The starting design was a 121-residue nanobody modelled against a putative transcriptional regulator.

Target: MSEMSENGRCEDLVADCRLRAATDLFAHTWDPVVLAALRPGPRRRHELRVVIGGMSDKVLTEALRRLGSHGLVARRPVAQAPTRIEYALTALGESLVDGPMRALGDWITEHGDELLDGQDNPAETRHRPTTV

Starting nanobody: QVQLVESGGGLVQAGGSLRLSCAASGFLPFAFIMGWYRQAPGKQRELVAAINPGGDANYADFVKGRFTISRGNAKNTVYLQMNSLSVEDTAVYYCATLENFDIDNNEAYYWGQGTQVTVSS

Backbone model:
């Protein structure tokens, strides 16, 4: 909670509060994957599980709840099948995917190996898949 | 933008094996469905295999367990291990980012330049 008054604003701790909110989006491995999976268009819950793979219903539900609470994903009925529910990026969600997430991907393309070179990556195991 | 660079193609005798690699870079390639298409001379491109971010794989019926698609760890690399190759597998193989996970009725967003696989009898 970055708010220090009843109106919930972060004005005295602007960098900490807003920075923390942004870093919380990436604290969960699946959240950016769900956002990316919605970039082509709306999807139902089952479709998201199939196109992403490797995640339980509980993990997907929690990811969708978090993304919804940040205003990045909207839950809505399908136009021609209103008993069916789909998830879509909001305008804010699209701006996040197309802006900061795209920029991070570009940066990693240019500098990702540099980040890995500086780590305590042990050279004792140069792992390589082998046949035979 | 997503850039895709294939490697590993070449000439191989029937019954042999090749491993194709696709290095993906740019806009969050780890979050996309990746796949391999192939195009033989005079034929339409056809999706061979797809892999989703969670590591699940789908295959065209014509590969019948001979091919395996996989992901590298954090490097956003996709592989296609091709075993028991026959002359009918001769084609240009393309790495792609896919809209969906199904083999049929799928579309690609980005393509690599392709790598030639030639199987001699």

CDR1 lay against the target's helices near V33, M101 and T109, CDR2 met its V50 to I52 stretch, and CDR3 reached its P40 and R43. Numbering is sequential along each chain, with no antibody scheme. All structures and binding effects here were computed rather than measured.

## Step 1: F27V/N52I

Binder F27 rested on target V97, M101 and R102, while N52 hydrogen-bonded to the target's V50 backbone and touched its V51 and I52. The variant was predicted to lose affinity. It had no reliable pose, so neither replacement could be singled out.

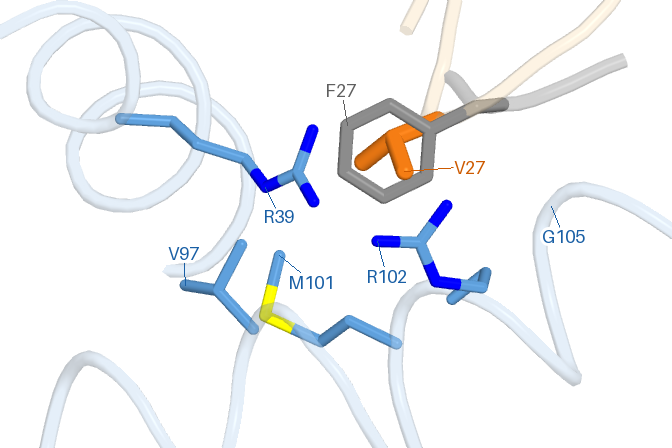
F27V near target V97, M101 and R102, with the old side chain gray, the new one orange and target residues blue. Throughout, dashed lines are the polar contacts of just the one model drawn; only those that persist from model to model count as bonds in the text.

## Step 2: N52P/P53G

These replacements removed the hydrogen-bonding N52 and its neighbor P53, which sat against target V33 and I52. The prediction placed the pair below the working design. The binding geometry was uncertain, though shifting a rigid proline may have distorted CDR2.

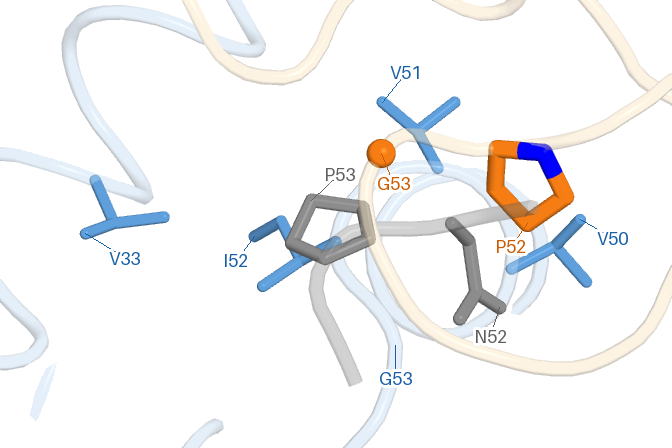
N52P/P53G beside target V33, V50, V51 and I52.

## Step 3: Y109D

Binder Y109 leaned on target P40. Aspartate here was predicted to harm binding. No dependable pose emerged, but such a short side chain plausibly gave up the ring's packing without reaching another partner.

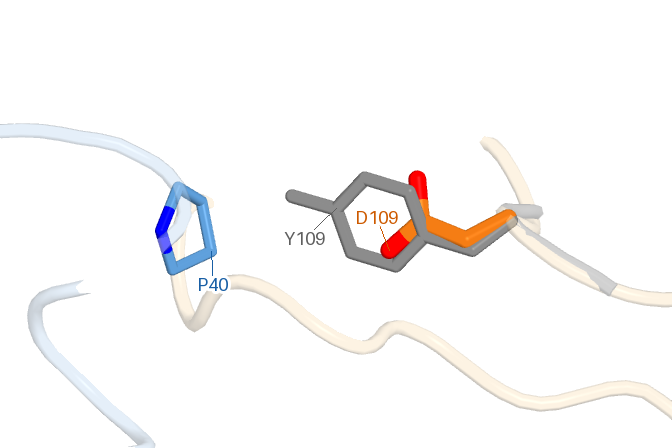
Y109D laid onto the earlier pose, beside target P40.

## Step 4: E99N/Y109W

Binder E99 made a backbone hydrogen bond to target R43, and Y109 met target P40. The variant kept about the same predicted affinity and was not adopted. Both contacts survived, probably because a backbone bond can tolerate a new side chain and either aromatic ring can cover proline.

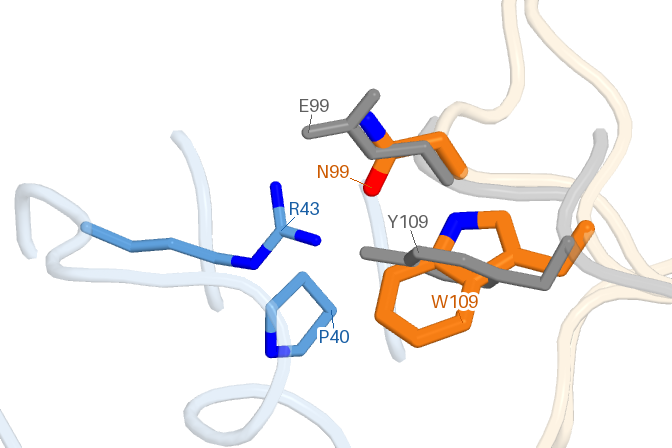
E99N/Y109W with target P40 and R43.

## Step 5: G26D/F27W/I33F

The binder's G26 backbone bonded to target T109, F27 covered the patch around target M101, and I33 touched target V51. Modelling put the variant below the working design. Three larger side chains may have crowded the interface, but there was no trustworthy pose to check.

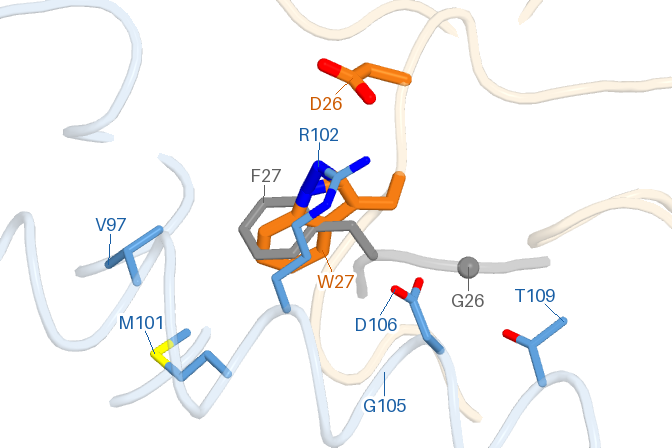
G26D/F27W near target M101, R102 and T109.

## Step 6: N52L/N100R/Y109M

Binder N52 and N100 hydrogen-bonded to target V50 and R43 respectively, and Y109 contacted target P40. Together, the replacements were predicted to be detrimental. The pose was unresolved, though leucine cannot make a side-chain hydrogen bond and arginine might repel target R43.

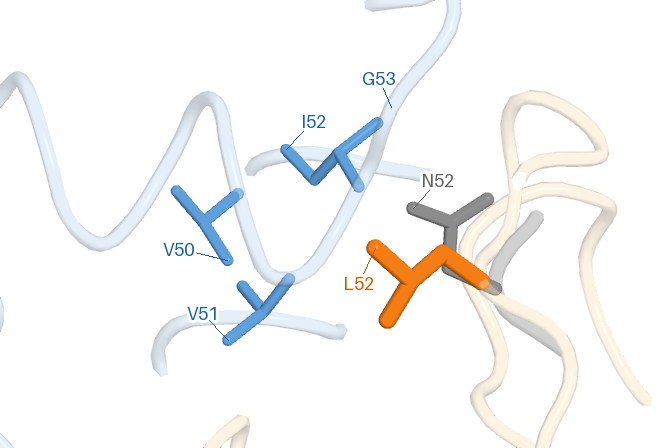
N52L laid onto the earlier pose, near target V50, V51 and I52.

## Step 7: F27Y/N52D/F101P

Binder F27 lay against target V97, M101 and R102, while N52 and F101 both engaged target V50. The variant lost modelled affinity. Without a settled pose, the cause remained unclear.

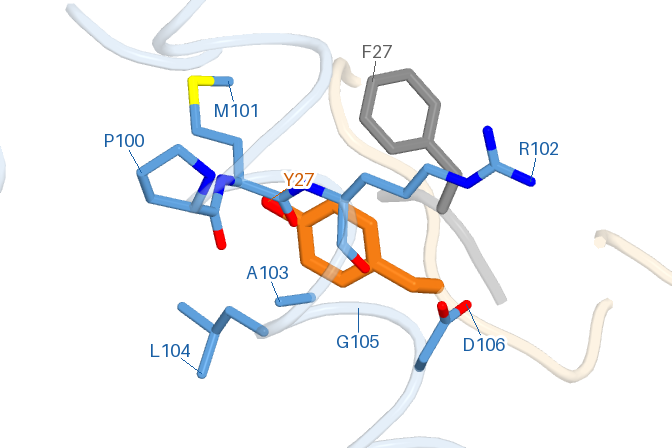
F27Y laid onto the earlier pose, near target M101, R102 and G105.

## Step 8: F32Y

Binder F32, in CDR1, had no persistent contact with the target. The calculation placed F32Y roughly level with the working design, which remained the starting sequence. Tyrosine found no steady partner either, so its hydroxyl apparently added little here.

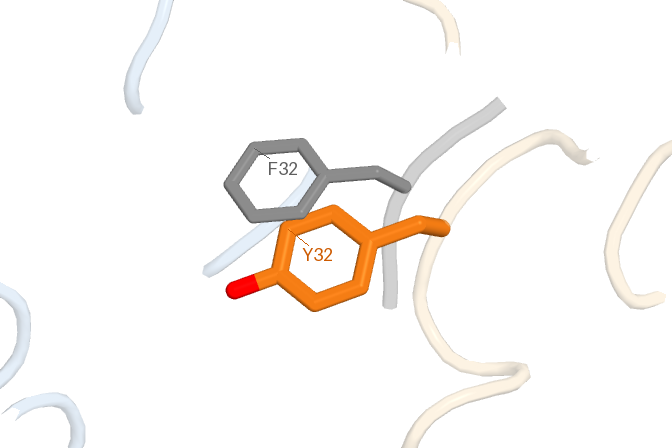
F32Y, with no target residue close enough to draw.

## Step 9: F27M/F32Y

The same tyrosine came with a replacement of F27, the ring resting on target V97, M101 and R102. The pair was predicted to benefit binding and became the working design. M27 only grazed target R102, G105 and D106, but Y32 now packed against target A36. Since F32Y alone had been neutral, flexible methionine may have let CDR1 settle differently, although F27M was never tried alone.

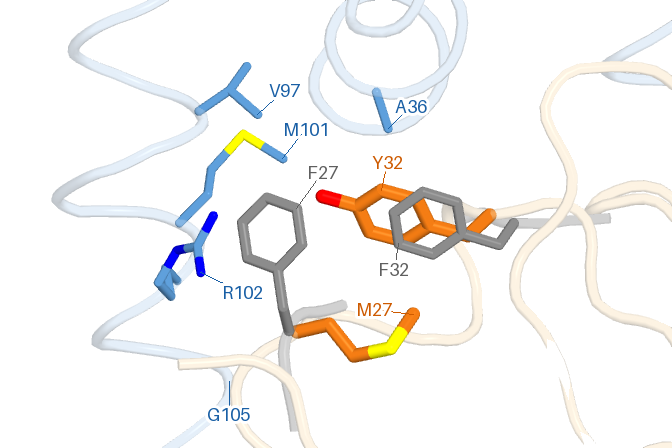
F27M/F32Y with target A36, M101, R102 and G105.

## Step 10: L28T/G54M

Binder L28 nestled against target M101 and L104, and G54 shared a backbone-to-backbone hydrogen bond with target I52. Predicted affinity fell sharply. The variant could not be placed reliably. Threonine may have weakened the hydrophobic packing, or methionine may have strained a turn suited to glycine.

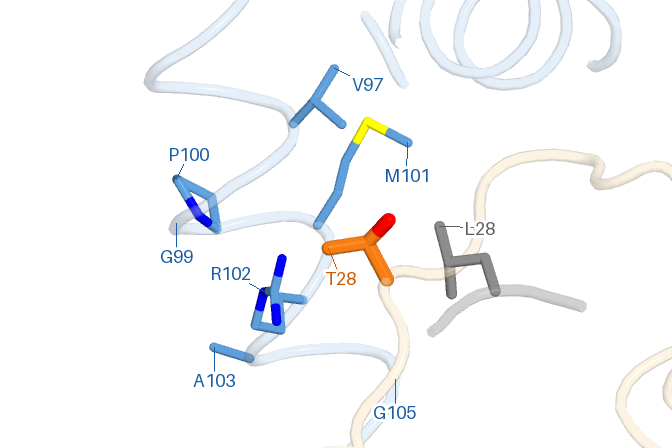
L28T laid onto the earlier pose, near target M101, R102 and G105.

## Step 11: M27F/I33V/Y109E

Binder M27 skimmed the helix around target R102, I33 touched target V51, and Y109 by now only brushed target R39. Modelling ranked this variant above the working design, and all three replacements were carried forward.

The restored F27 packed against target F26, M101 and L104, and binder V33 kept the contact with target V51. E109 formed a salt bridge with target R39, which binder Y32 now touched too. Glutamate may reach a charge that the shorter aspartate of step 3 could not, but the backgrounds differed and no single replacement can take the credit.

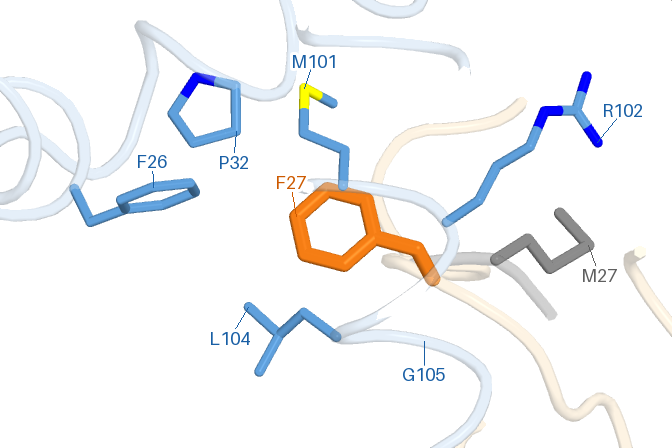
M27F among target F26, M101 and L104.

## Step 12: Y32F/P53I/E109Q

Binder Y32 contacted target A36 and R39, P53 sat on target V33 and I52, and E109 paired with target R39. The combination was predicted to be strongly detrimental. I53 kept proline's partners and added a backbone bond to target V51, but F32 made no steady contact and Q109 merely brushed target P40. Binder A31, N100 and Y110 also lost their respective contacts with target V33, R43 and R102, suggesting a broad loosening.

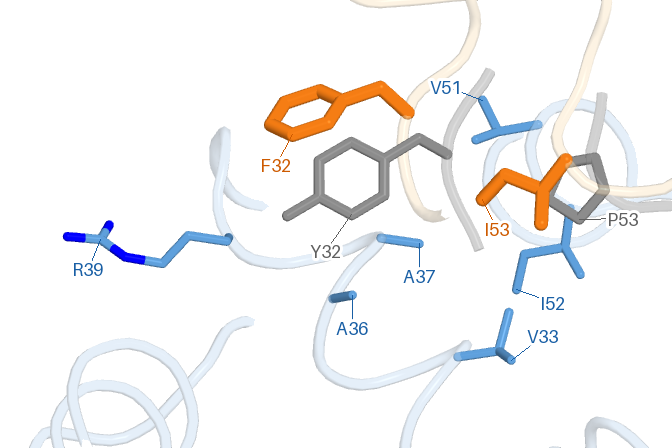
Y32F/P53I near target V33, A36, R39 and I52.

## Step 13: P29F

Binder P29, in CDR1, had no stable target contact. The P29F variant gained predicted affinity and became the working design. F29 made no steady contact either, although binder N52 regained its packing against target V51. The contacts do not fully explain the gain; removing proline's backbone constraint may have helped the loop sit better.

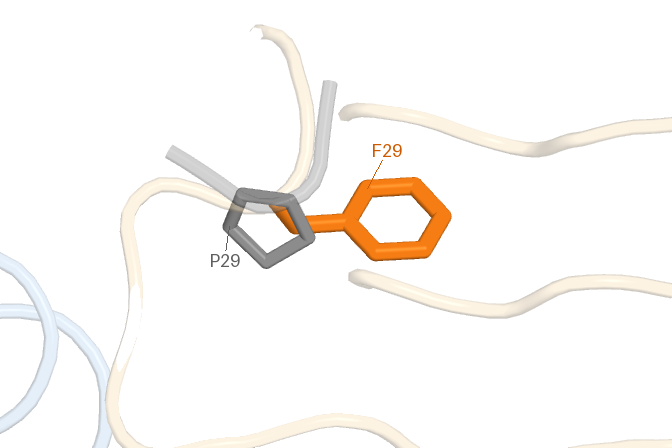
P29F, with no target residue near enough to show.

## Step 14: P53I

This time binder P53, lying against target V33 and I52, was replaced alone. The prediction placed it far below the working design. I53 retained both partners and made backbone bonds to target V51 and I52. Elsewhere, Y32 gained a hydrogen bond to target R39 but left target A36, N52 lost its packing on target I52, and L98 lost its backbone bond to target R39. Proline probably held CDR2 in a shape that suited the wider interface.

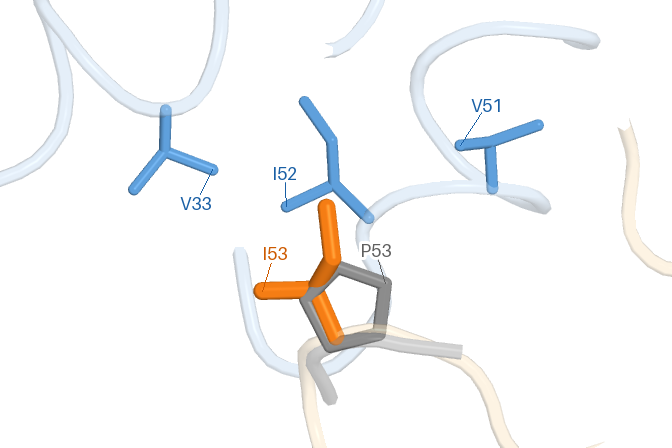
P53I beside target V33, V51 and I52.

## Step 15: P53I/N58A/E99L

Binder P53 touched target V33 and I52, N58 had no steady partner, and E99 met target P40 and R43. The set was predicted to hurt binding badly. L99 preserved glutamate's contacts, A58 made none, and I53 kept its packing with a backbone bond to target V51. Despite new hydrogen bonds to target R102 and R39, CDR1 lost packing against target L104, V33 and A36. Given step 14, P53I could account for the drop.

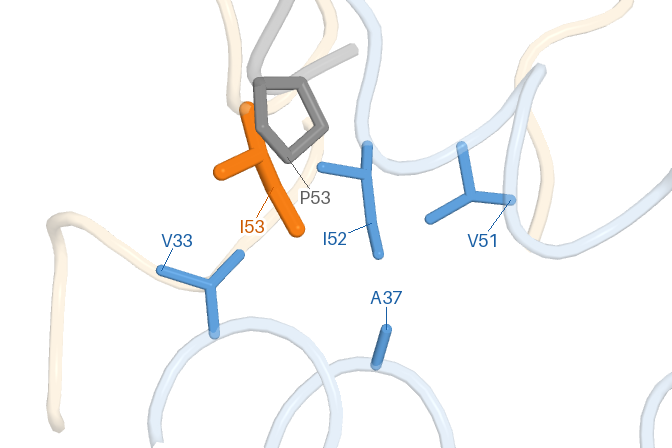
P53I with target V33, A37, V51 and I52.

## Step 16: P53Y

Tyrosine replaced the same proline over target V33 and I52. The variant suffered a large loss of computed affinity. Y53 packed against target W30 instead, with a backbone bond to target I52, while binder Y32, N52 and L98 lost contacts with target A36, V51 and R39 respectively. Again, a bulkier residue without proline's constraint seemed to unseat other contacts.

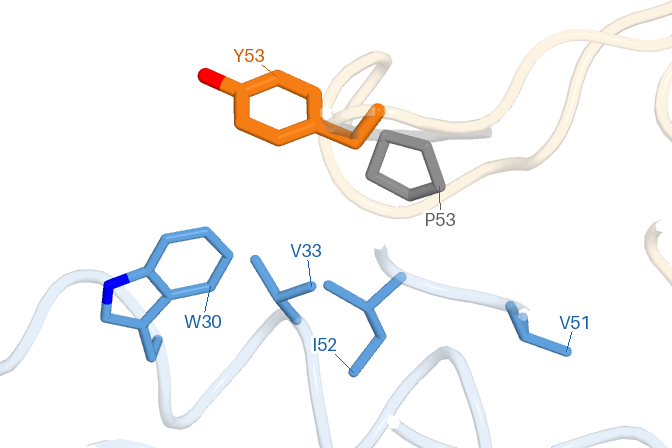
P53Y near target W30, V33 and I52.

## Step 17: G54W/L98D

Binder G54 and L98 made backbone hydrogen bonds to target I52 and R39 respectively. Modelling put the pair far below the working design. No convincing pose was found. Both variants that replaced G54 fared very poorly, hinting at a need for glycine, though neither isolated it.

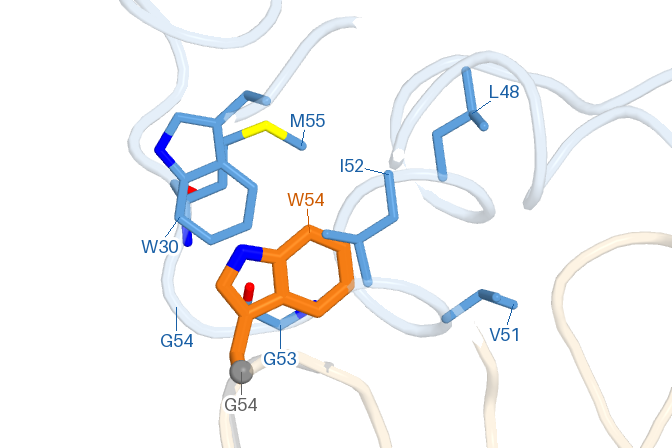
G54W laid onto the earlier pose, near target W30, V51 and I52.

## What the predictions favor

The best design came from step 13. It carried P29F/F32Y/I33V/Y109E relative to the start and was predicted to bind far better, with a confidently modelled interface.

Final nanobody: QVQLVESGGGLVQAGGSLRLSCAASGFLFFAYVMGWYRQAPGKQRELVAAINPGGDANYADFVKGRFTISRGNAKNTVYLQMNSLSVEDTAVYYCATLENFDIDNNEAEYWGQGTQVTVSS

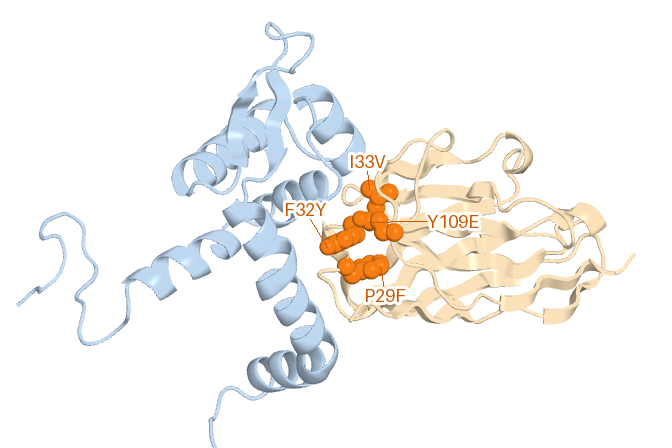
The final complex, with the target pale blue, the binder pale orange and side chains that differ from the start as orange spheres.

The predictions favor a largely hydrophobic CDR1 against the target's helices: L28 on target M101, L104 and G105, F30 and A31 around target V33, and a compact valine at binder position 33 on target V51. Binder S25 and G26 hold the edge at target T109. Phenylalanine is preferred to proline at 29, apparently indirectly, since neither F29 nor F27 had a steady contact in the final complex.

Around the target's arginines, the favored arrangement is more polar. Target R39 takes a salt bridge from E109, a backbone bond from L98 and packing from Y32, which also covers target A36. Target R43 takes hydrogen bonds from N100 and the E99 backbone.

Along target V50 to I52, the predictions favor keeping binder N52, P53 and G54, with F101 packing alongside. They argue against aspartate at 109, at least in the starting background, and most clearly against bulky replacements at 53, even when those add hydrogen bonds.